Student: The target is a 3-octaprenyl-4-hydroxybenzoate carboxy-lyase-like C-terminal domain-containing protein from Pseudomonadota.

Target sequence: MKQIPFETSLLHQLQAQFPTITDISVNSSGGVQVYLVIAMKPRYEGEARHAILAAMASNLHPKWVIAVDPDIDIRSSAEVEWAQSFRVKPSEDVFVVDRTATAPLDPYTDGAFSSSVGIDATKPFGVEFPDVAEVPGWRDFDLPEIDKR

Starting minibinder: SMNEEEAEREIRRKEAYIALYQGVIEILRQDIDSGKLSKLGEKDARAIMATAASKIADYRRQIAEIRAAQ

The two are predicted to dock like this:
């Protein structure tokens, strides 16, 4: 369990506006509060994007915010990576919020957080799309179709 | 209370947060202006913008207080 106290507070704050958010996880492999994953089921087109922006506007100030569907285990890096590979159209679902604080010797250049990235890795809204359950074969990675005997 | 060097670091940190909130507002303004949002989507976008604007005002007030104390 990697839940930290402010995760619970942030989850409740986000759920007040986005009631279909089921969970959040802060992965801090290189630092606290850098990488945030949100599990949610969008109610309207663009809701994941809005939840991401709300998280960026929170007191956490995350650098990376990834939204995924509830069928993704947000504490599994492999499943989150799968969602980014199969549920992201990069030209549409990845966006950057540039911070315009460009003062010389900005303390955030020491922290390398001059901008934040949002990734909407939820299924396209209103479109039939594969569930993660149709992926178990990829863990075994047997390609019988290509090498037909 | 704060020495000049500490005050300048604190001000720059707050200015960086202001810039982030301004970027969030700008993206959401573009989303609203696109005309593609549902009514619920526009309501949520405006709520996020209002929160971000309030944080900007708070940080600007804090910066002014720090400067006045120098």
């Amino acid at each position: 369990m990697k839940q930290i106290p402010f995760e619970t507070s942030l989850l409740h704050q986000l759920q007040a506006q986005f009631p279909t958010i089921t969970d959040i996880s802060v992965n801090s492999s290189g630092g606290v509060q850098v990488y945030l994953v949100i599990a949610m089921k969008p109610r309207y087109e663009g809701e994941a994007r809005h939840a991401i922006l709300a998280a960026m506007a929170s007191n956490l100030h995350p650098k990376w915010v990834i939204a995924v569907d509830p069928d993704i285990d947000i504490r599994s890096s492999a499943e989150v990576e799968w969602a980014q590979s199969f549920r992201v159209k990069p030209s549409e679902d990845v966006f950057v919020v540039d911070r315009t604080a460009t003062a010389p010797l900005d303390p955030y250049t020491d922290g390398a957080f001059s901008s934040s990235v949002g990734i909407d890795a939820t299924k396209p809204f209103g479109v039939e799309f594969p569930d993660v359950a149709e992926v178990p074969g990829w863990r075994d990675f047997d390609l019988p179709e290509i090498d037909k005997r | 209370s704060m020495n000049e060097e500490e005050a300048e670091r604190e001000i720059r940190r707050k200015e960086a947060y202001i810039a982030l909130y301004q970027g969030v507002i700008e993206i959401l303004r573009q989303d609203i202006d696109s005309g593609k949002l549902s009514k619920l989507g526009e309501k949520d976008a405006r709520a996020i913008m209002a929160t971000a604007a309030s944080k900007i005002a708070d940080y600007r007030r804090q910066i002014a207080e720090i400067r006045a104390a120098q």

Tutor: The structures are all models, so every effect on binding is a prediction, not a measurement.

Student: The first trial swaps E15Q/L28V into the binder. Glu15 has no lasting contact, and Leu28 rests on the target's Leu53. Does it bind better?

Tutor: No, predicted binding is far worse. Gln15 only grazes the target's Phe113, and Val28 hardly reaches Leu53. Valine may be too short for this hydrophobic contact.

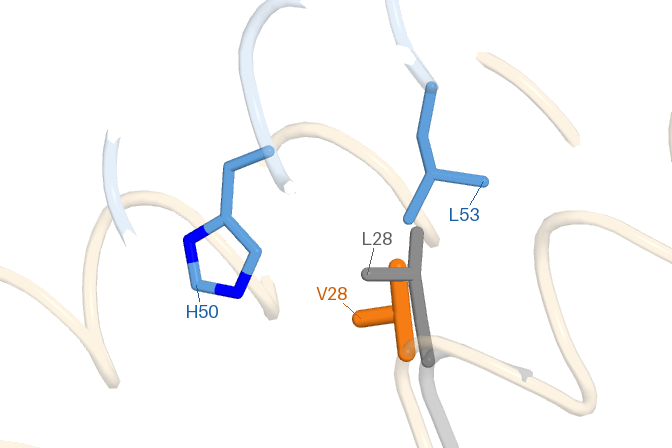
L28V beside the target's His50 and Leu53, with the old side chain gray, the new one orange and target residues blue. Each close-up shows one of several predicted models, with close polar atoms joined by dashes; some don't hold up in repeat predictions, and the text doesn't count them.

Student: Next is R13L/L20S/S38D/I48L. Arg13 is free, while Leu20 meets the target's Val97 and Arg99, Ser38 brushes its Tyr44, and Ile48 covers its His50 and Ala54. How does affinity change?

Tutor: Predicted affinity falls. Ser20 hydrogen-bonds to the target's Ala101 backbone, and Leu48 shifts from His50 to Leu53. Lost hydrophobic packing may outweigh the new bond.

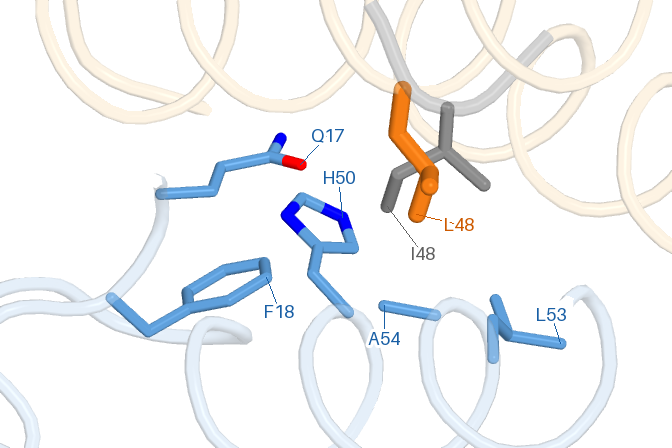
I48L among the target's Phe18, His50, Leu53 and Ala54.

Student: Take Q22M/D31Y/G41K/D44L. Gln22 is free. On the target, Asp31 pairs with Arg49, Gly41 skims Tyr44 and His50, and Asp44 engages Gln17, Phe18, Arg43 and Tyr44. Improvement or regression?

Tutor: A large predicted regression, with no reliable placement of the binder. Removing the salt bridges to Arg49 and Arg43 could contribute, as could crowding from Lys41.

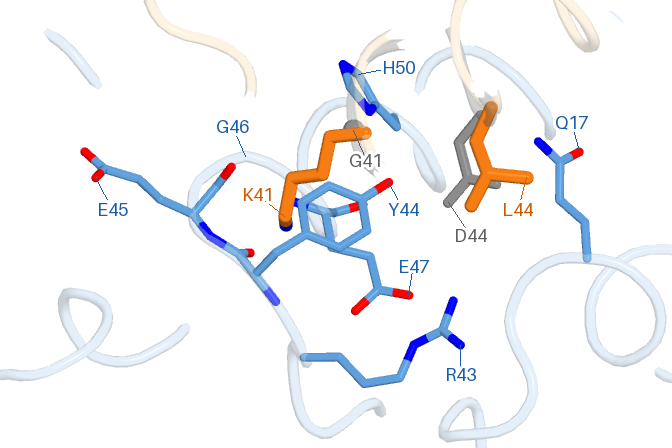
D44L and G41K, laid onto the parent's pose, near the target's Arg43, Tyr44 and His50.

Student: In R12F/I48V, Arg12 starts out grazing the target's Pro104, and Ile48 against its His50 and Ala54. Would the grip strengthen?

Tutor: No, modelled binding stays roughly level, so the parent stands. Phe12 reaches the target's Asp106, Thr109 and Gly111, and Val48 meets its Phe18 and Ala54. Valine, branched near the backbone like isoleucine, seems tolerable.

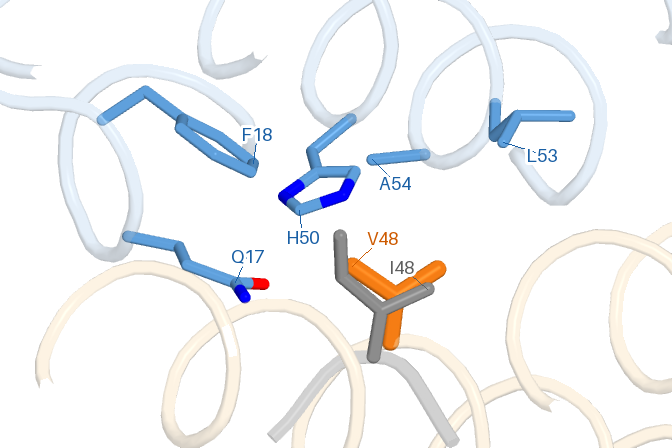
I48V near the target's Phe18, His50 and Ala54.

Student: Does R12Y/S38D/K55E bind better? Arg12 and Ser38 make only glancing contacts, while Lys55 touches the target's Ala57 and hydrogen-bonds to its Asn59.

Tutor: No, it is predicted to bind worse. Tyr12 lies against the target's Gly111 and Ala112, but Asp38 adds nothing and Glu55 loses hold, which may be the cost.

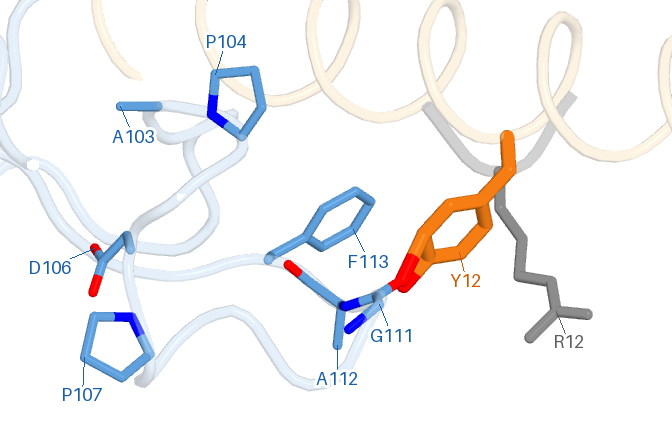
R12Y near the target's Pro104, Gly111 and Ala112.

Student: Now Y21N/K55N. Tyr21 leans on the target's Ala57 and hydrogen-bonds to its His61, and Lys55 bonds to its Asn59. What happens to affinity?

Tutor: Predicted affinity rises, making this the parent. Asn21 only brushes Ala57, while Asn55 hydrogen-bonds to that residue's backbone, and the binder's Leu20 gains the target's Met56. Shorter side chains may let the helices settle more comfortably.

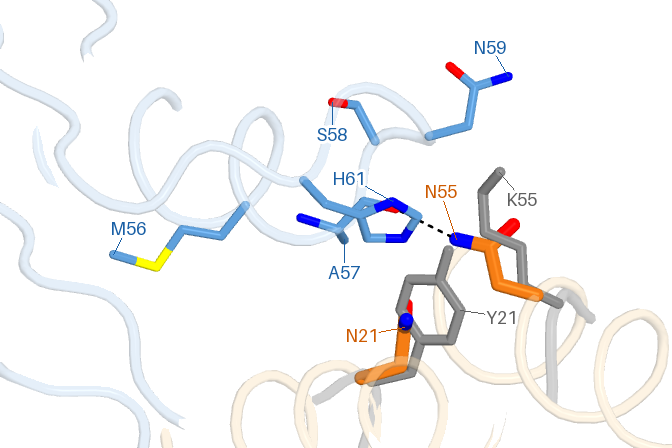
Y21N and K55N around the target's Ala57, Asn59 and His61.

Student: Then A19T/L20E/V24I. Ala19 touches the target's Arg99 and Thr100, Leu20 its Met56, and Val24 its Leu53. Is that an advance or a setback?

Tutor: A predicted advance, and the new parent. On the target, Thr19 meets Phe113, Glu20 hydrogen-bonds to His61 and the Ala101 backbone, and Ile24 covers Met56 and Ala57. Glutamate plausibly satisfies the polar groups while isoleucine takes over the hydrophobic contact, though their shares can't be separated.

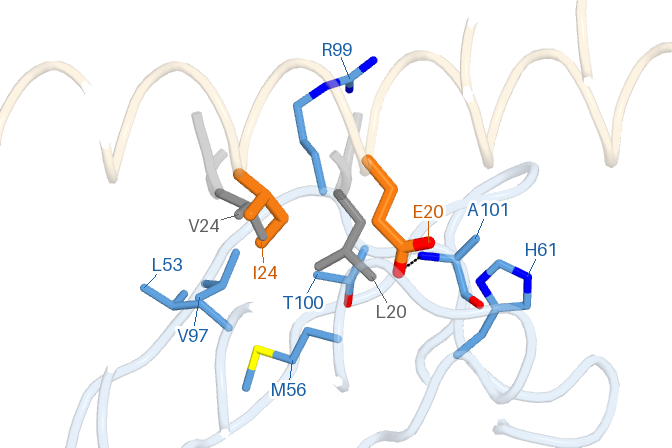
L20E and V24I near the target's Met56, His61 and Ala101.

Student: Would I24V/L28I/L40R/A45N tighten the grip? On the target, Ile24 covers Met56 and Ala57, Leu28 meets Leu53, Leu40 meets Tyr44, and Ala45 skims His50.

Tutor: No, the modelled grip weakens greatly. Val24 keeps its partners and Asn45 bonds to His50, but Ile28 scarcely reaches Leu53, and Arg40 brings positive charge near the target's Arg43. Either could hurt.

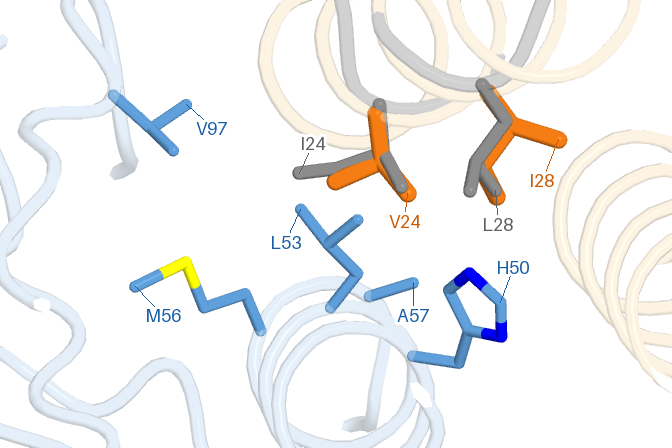
I24V and L28I beside the target's Leu53, Met56 and Ala57.

Student: Consider Y17I/L40K/G41A/D44Q. Tyr17 touches the target's His61 and Ala101. Leu40, Gly41 and Asp44 surround its Tyr44, with Asp44 also paired to its Arg43. Is binding better?

Tutor: No, it is predicted to be about the same. Ile17 keeps His61, and Lys40, Ala41 and Gln44 all touch Tyr44. The salt bridge to Arg43 looks dispensable, perhaps because Asp44 also sits near the target's negative Glu47.

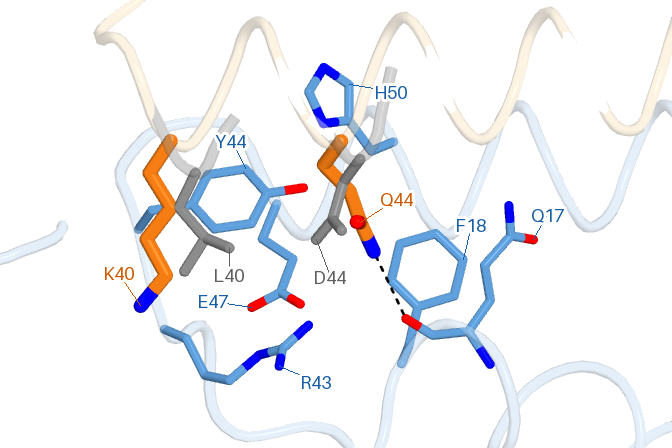
D44Q and L40K near the target's Arg43, Tyr44 and Glu47.

Student: How does affinity respond to R12M/A16G/L28H/L40F? Arg12 grazes the target's Ala112, while Ala16 meets its Phe113, Leu28 its Leu53 and Leu40 its Tyr44.

Tutor: Predicted affinity drops sharply, and the binder's position becomes uncertain. Glycine may loosen the first helix, and polar histidine may suit Leu53 poorly.

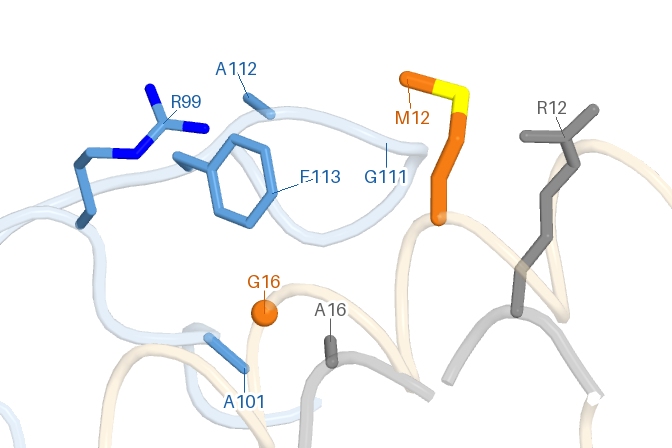
A16G and R12M near the target's Ala101, Ala112 and Phe113.

Student: With Y17K/E20D/A45Y, Tyr17 and Glu20 both start on the target's His61 and Ala101, and Ala45 beside its His50. Improvement or regression?

Tutor: A large predicted regression, again without a trustworthy complex. Aspartate keeps the charge but may be too short to span His61 and Ala101, and Tyr45 may crowd His50.

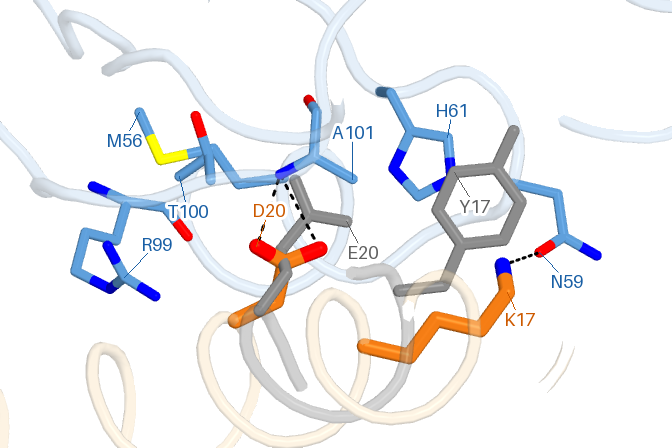
E20D and Y17K near the target's His61, Thr100 and Ala101.

Student: Would R12K/Y17F/E20P/L28V hold more firmly? Arg12 brushes the target's Ala112, Tyr17 and Glu20 share its His61 and Ala101, and Leu28 meets its Leu53.

Tutor: No, the predicted hold is far weaker. Phe17 keeps both partners, but Pro20 loses the hydrogen bonds and probably strains the helix. Val28 again falls short of Leu53.

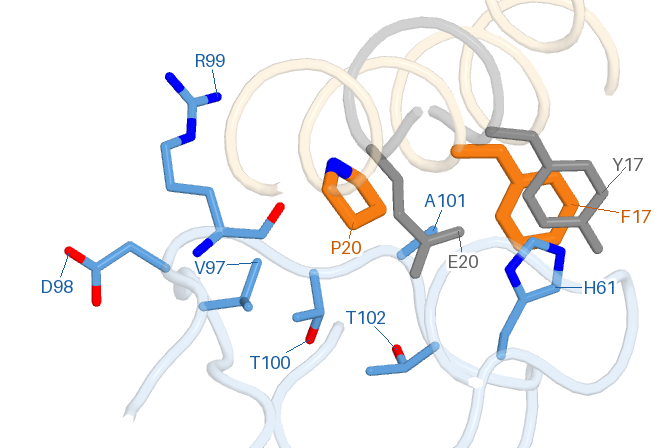
E20P and Y17F near the target's His61, Thr100 and Ala101.

Student: N21Y/N55K restores two starting residues. Both asparagines currently hydrogen-bond to the target's Ala57 backbone. Does it bind better?

Tutor: No, modelled binding is worse. Tyr21 regains the target's His61 and Lys55 its Asn59, but the backbone bonds go, and the binder's Ala16 and Thr19 leave the target's Phe113. That supports the asparagines as a pair.

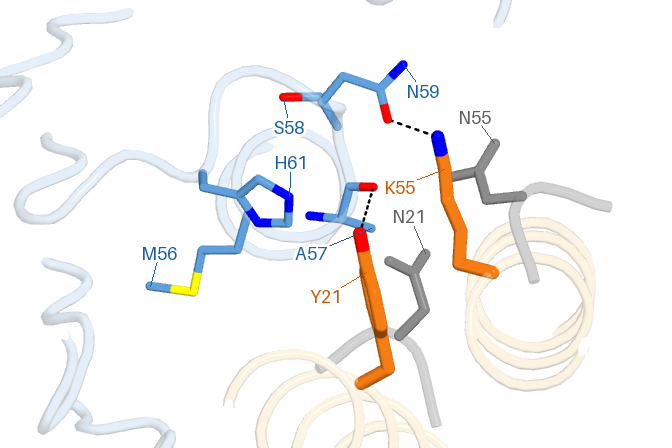
N21Y and N55K around the target's Ala57, Asn59 and His61.

Student: In I27G/G41Y, Ile27 initially lies against the target's Leu53 and Val97, and Gly41 skims its Tyr44 and His50. Where does affinity go?

Tutor: Predicted affinity falls steeply. Tyr41 meets Tyr44, but Gly27 gives up both hydrophobic partners, and the binder's Glu20 loses the target's Ala101. A cavity at 27 or bulk at 41 could unseat the binder.

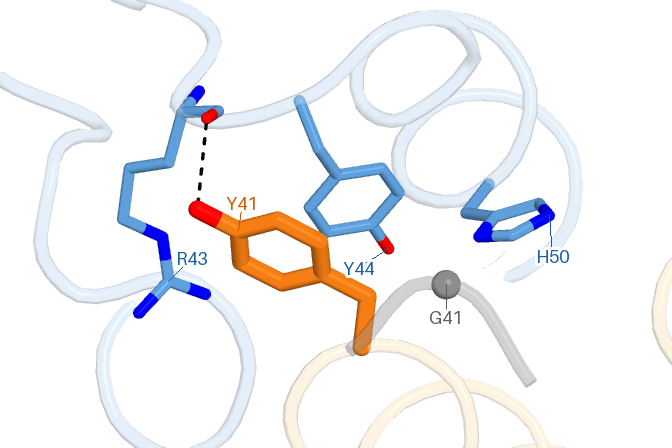
G41Y near the target's Arg43, Tyr44 and His50.

Student: Next, S38D/A45Y/A47M. Ser38, Ala45 and Ala47 lightly touch the target's Tyr44, His50 and Gln17, respectively. A step forward or back?

Tutor: A long step back in predicted binding. Each new residue contacts its partner more fully, yet the binder's Asn21, Leu37 and Ile48 lose contacts. The added bulk may push the binder out of place.

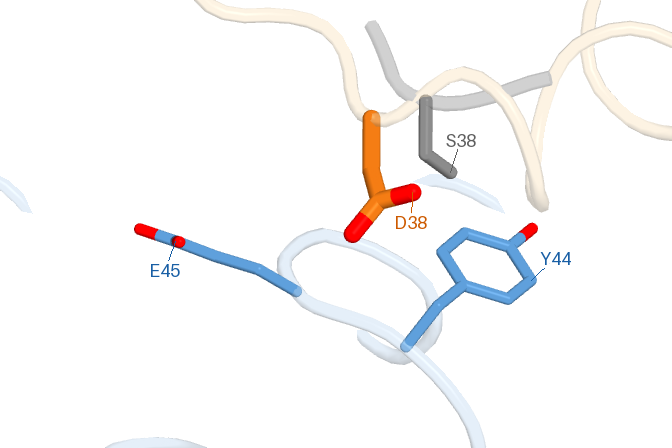
S38D beside the target's Tyr44 and Glu45.

Student: Would Y17H/E20Y/L28P strengthen the grip? Tyr17 and Glu20 engage the target's His61 and Ala101, and Leu28 its Leu53.

Tutor: No, the computed grip weakens. His17 keeps only His61, Tyr20 hydrogen-bonds to the target's Met56 backbone and Ser116, and Pro28 hardly touches Leu53. Tyrosine's new contacts may not offset the lost glutamate bonds and a proline in the helix.

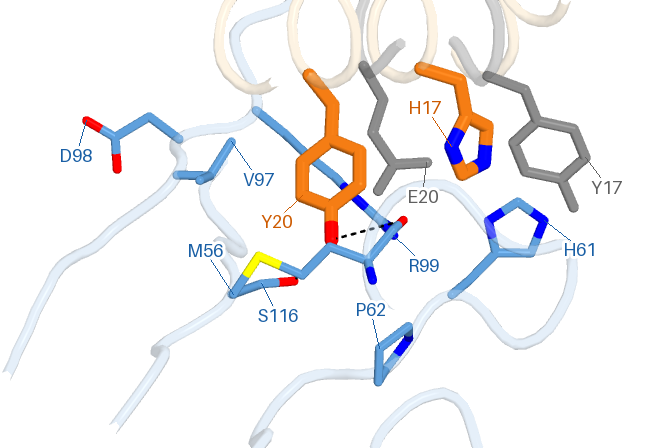
E20Y and Y17H near the target's Met56, His61 and Ser116.

Student: Does D31E/D44A/A47T/Y59Q bind better? On the target, Asp31 pairs with Arg49, Asp44 engages Gln17, Arg43 and Tyr44, Ala47 grazes Gln17, and Tyr59 hydrogen-bonds to Asn59.

Tutor: Yes, predicted binding improves, and this becomes the parent. Glu31 keeps Arg49 and adds a hydrogen bond to the target's His50. Ala44 retains Tyr44 and a backbone bond to Gln17, Thr47 settles against Gln17, and Gln59 lets go. Longer reach at 31 and less repulsion from the target's Glu47 are plausible reasons, neither isolated.

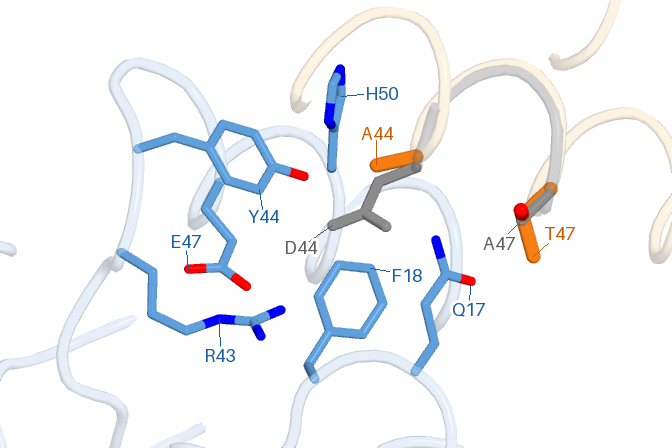
D44A and A47T near the target's Gln17, Arg43, Tyr44 and Glu47.

Student: What does I24M/I48L do to affinity? Ile24 covers the target's Met56 and Ala57, and Ile48 its Phe18, His50 and Ala54.

Tutor: Predicted affinity falls a long way. Met24 adds the target's Leu53, but Leu48 loses Ala54, and the binder's Asn55 loses its backbone bond to Ala57. Shape seems to matter here beyond hydrophobicity.

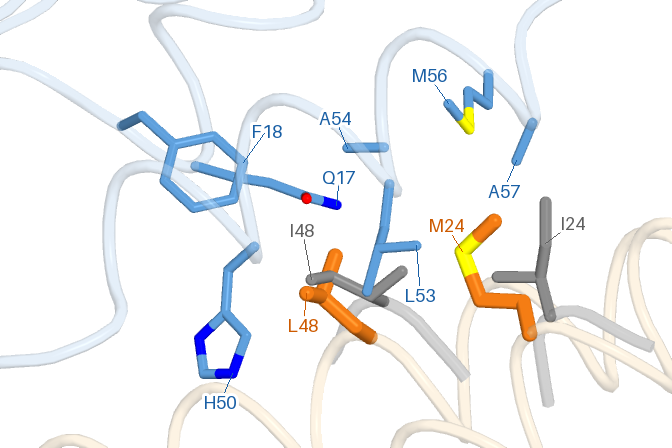
I48L and I24M near the target's Phe18, Ala54, Met56 and Ala57.

Student: Which design comes out best?

Tutor: The one combining Y21N/K55N, A19T/L20E/V24I and D31E/D44A/A47T/Y59Q. It is predicted to bind far better than the start, with a confidently modelled interface.

Final minibinder: SMNEEEAEREIRRKEAYITENQGIIEILRQEIDSGKLSKLGEKAARTIMATAASNIADQRRQIAEIRAAQ

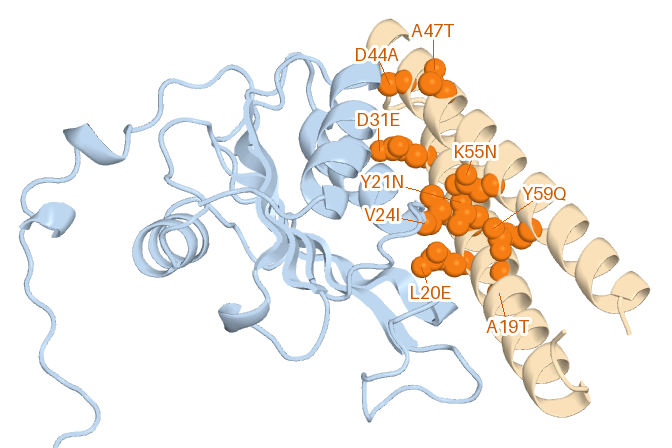
The final complex, with the target pale blue, the binder pale orange and side chains that differ from the start as orange spheres.

Student: So what does this target want from a binder?

Tutor: The predictions favor a hydrophobic center of binder residues Ile24, Ile27, Leu28 and Ile48, covering the target's Phe18, Leu53, Ala54, Met56, Ala57 and Val97. Every variant replacing Leu28 fares worse, as do both with leucine at 48, although other swaps always accompany them.

Around that center, they favor polar side chains of the right length: Glu20 for the target's His61 and Ala101 backbone, Asn21 and Asn55 for its Ala57 backbone, and Glu31 for its Arg49 and His50. The binder's small Ala16 and Thr19 fit against the target's Phe113, and its Ala44 and Thr47 against the target's Gln17, with no charge needed at 44.

They disfavor bulk at binder positions 41 and 45, aspartate at 38, and proline or newly introduced glycine in the first helix, again judged from combined swaps. Extra contacts are no guarantee of better predicted binding, especially when existing ones slip.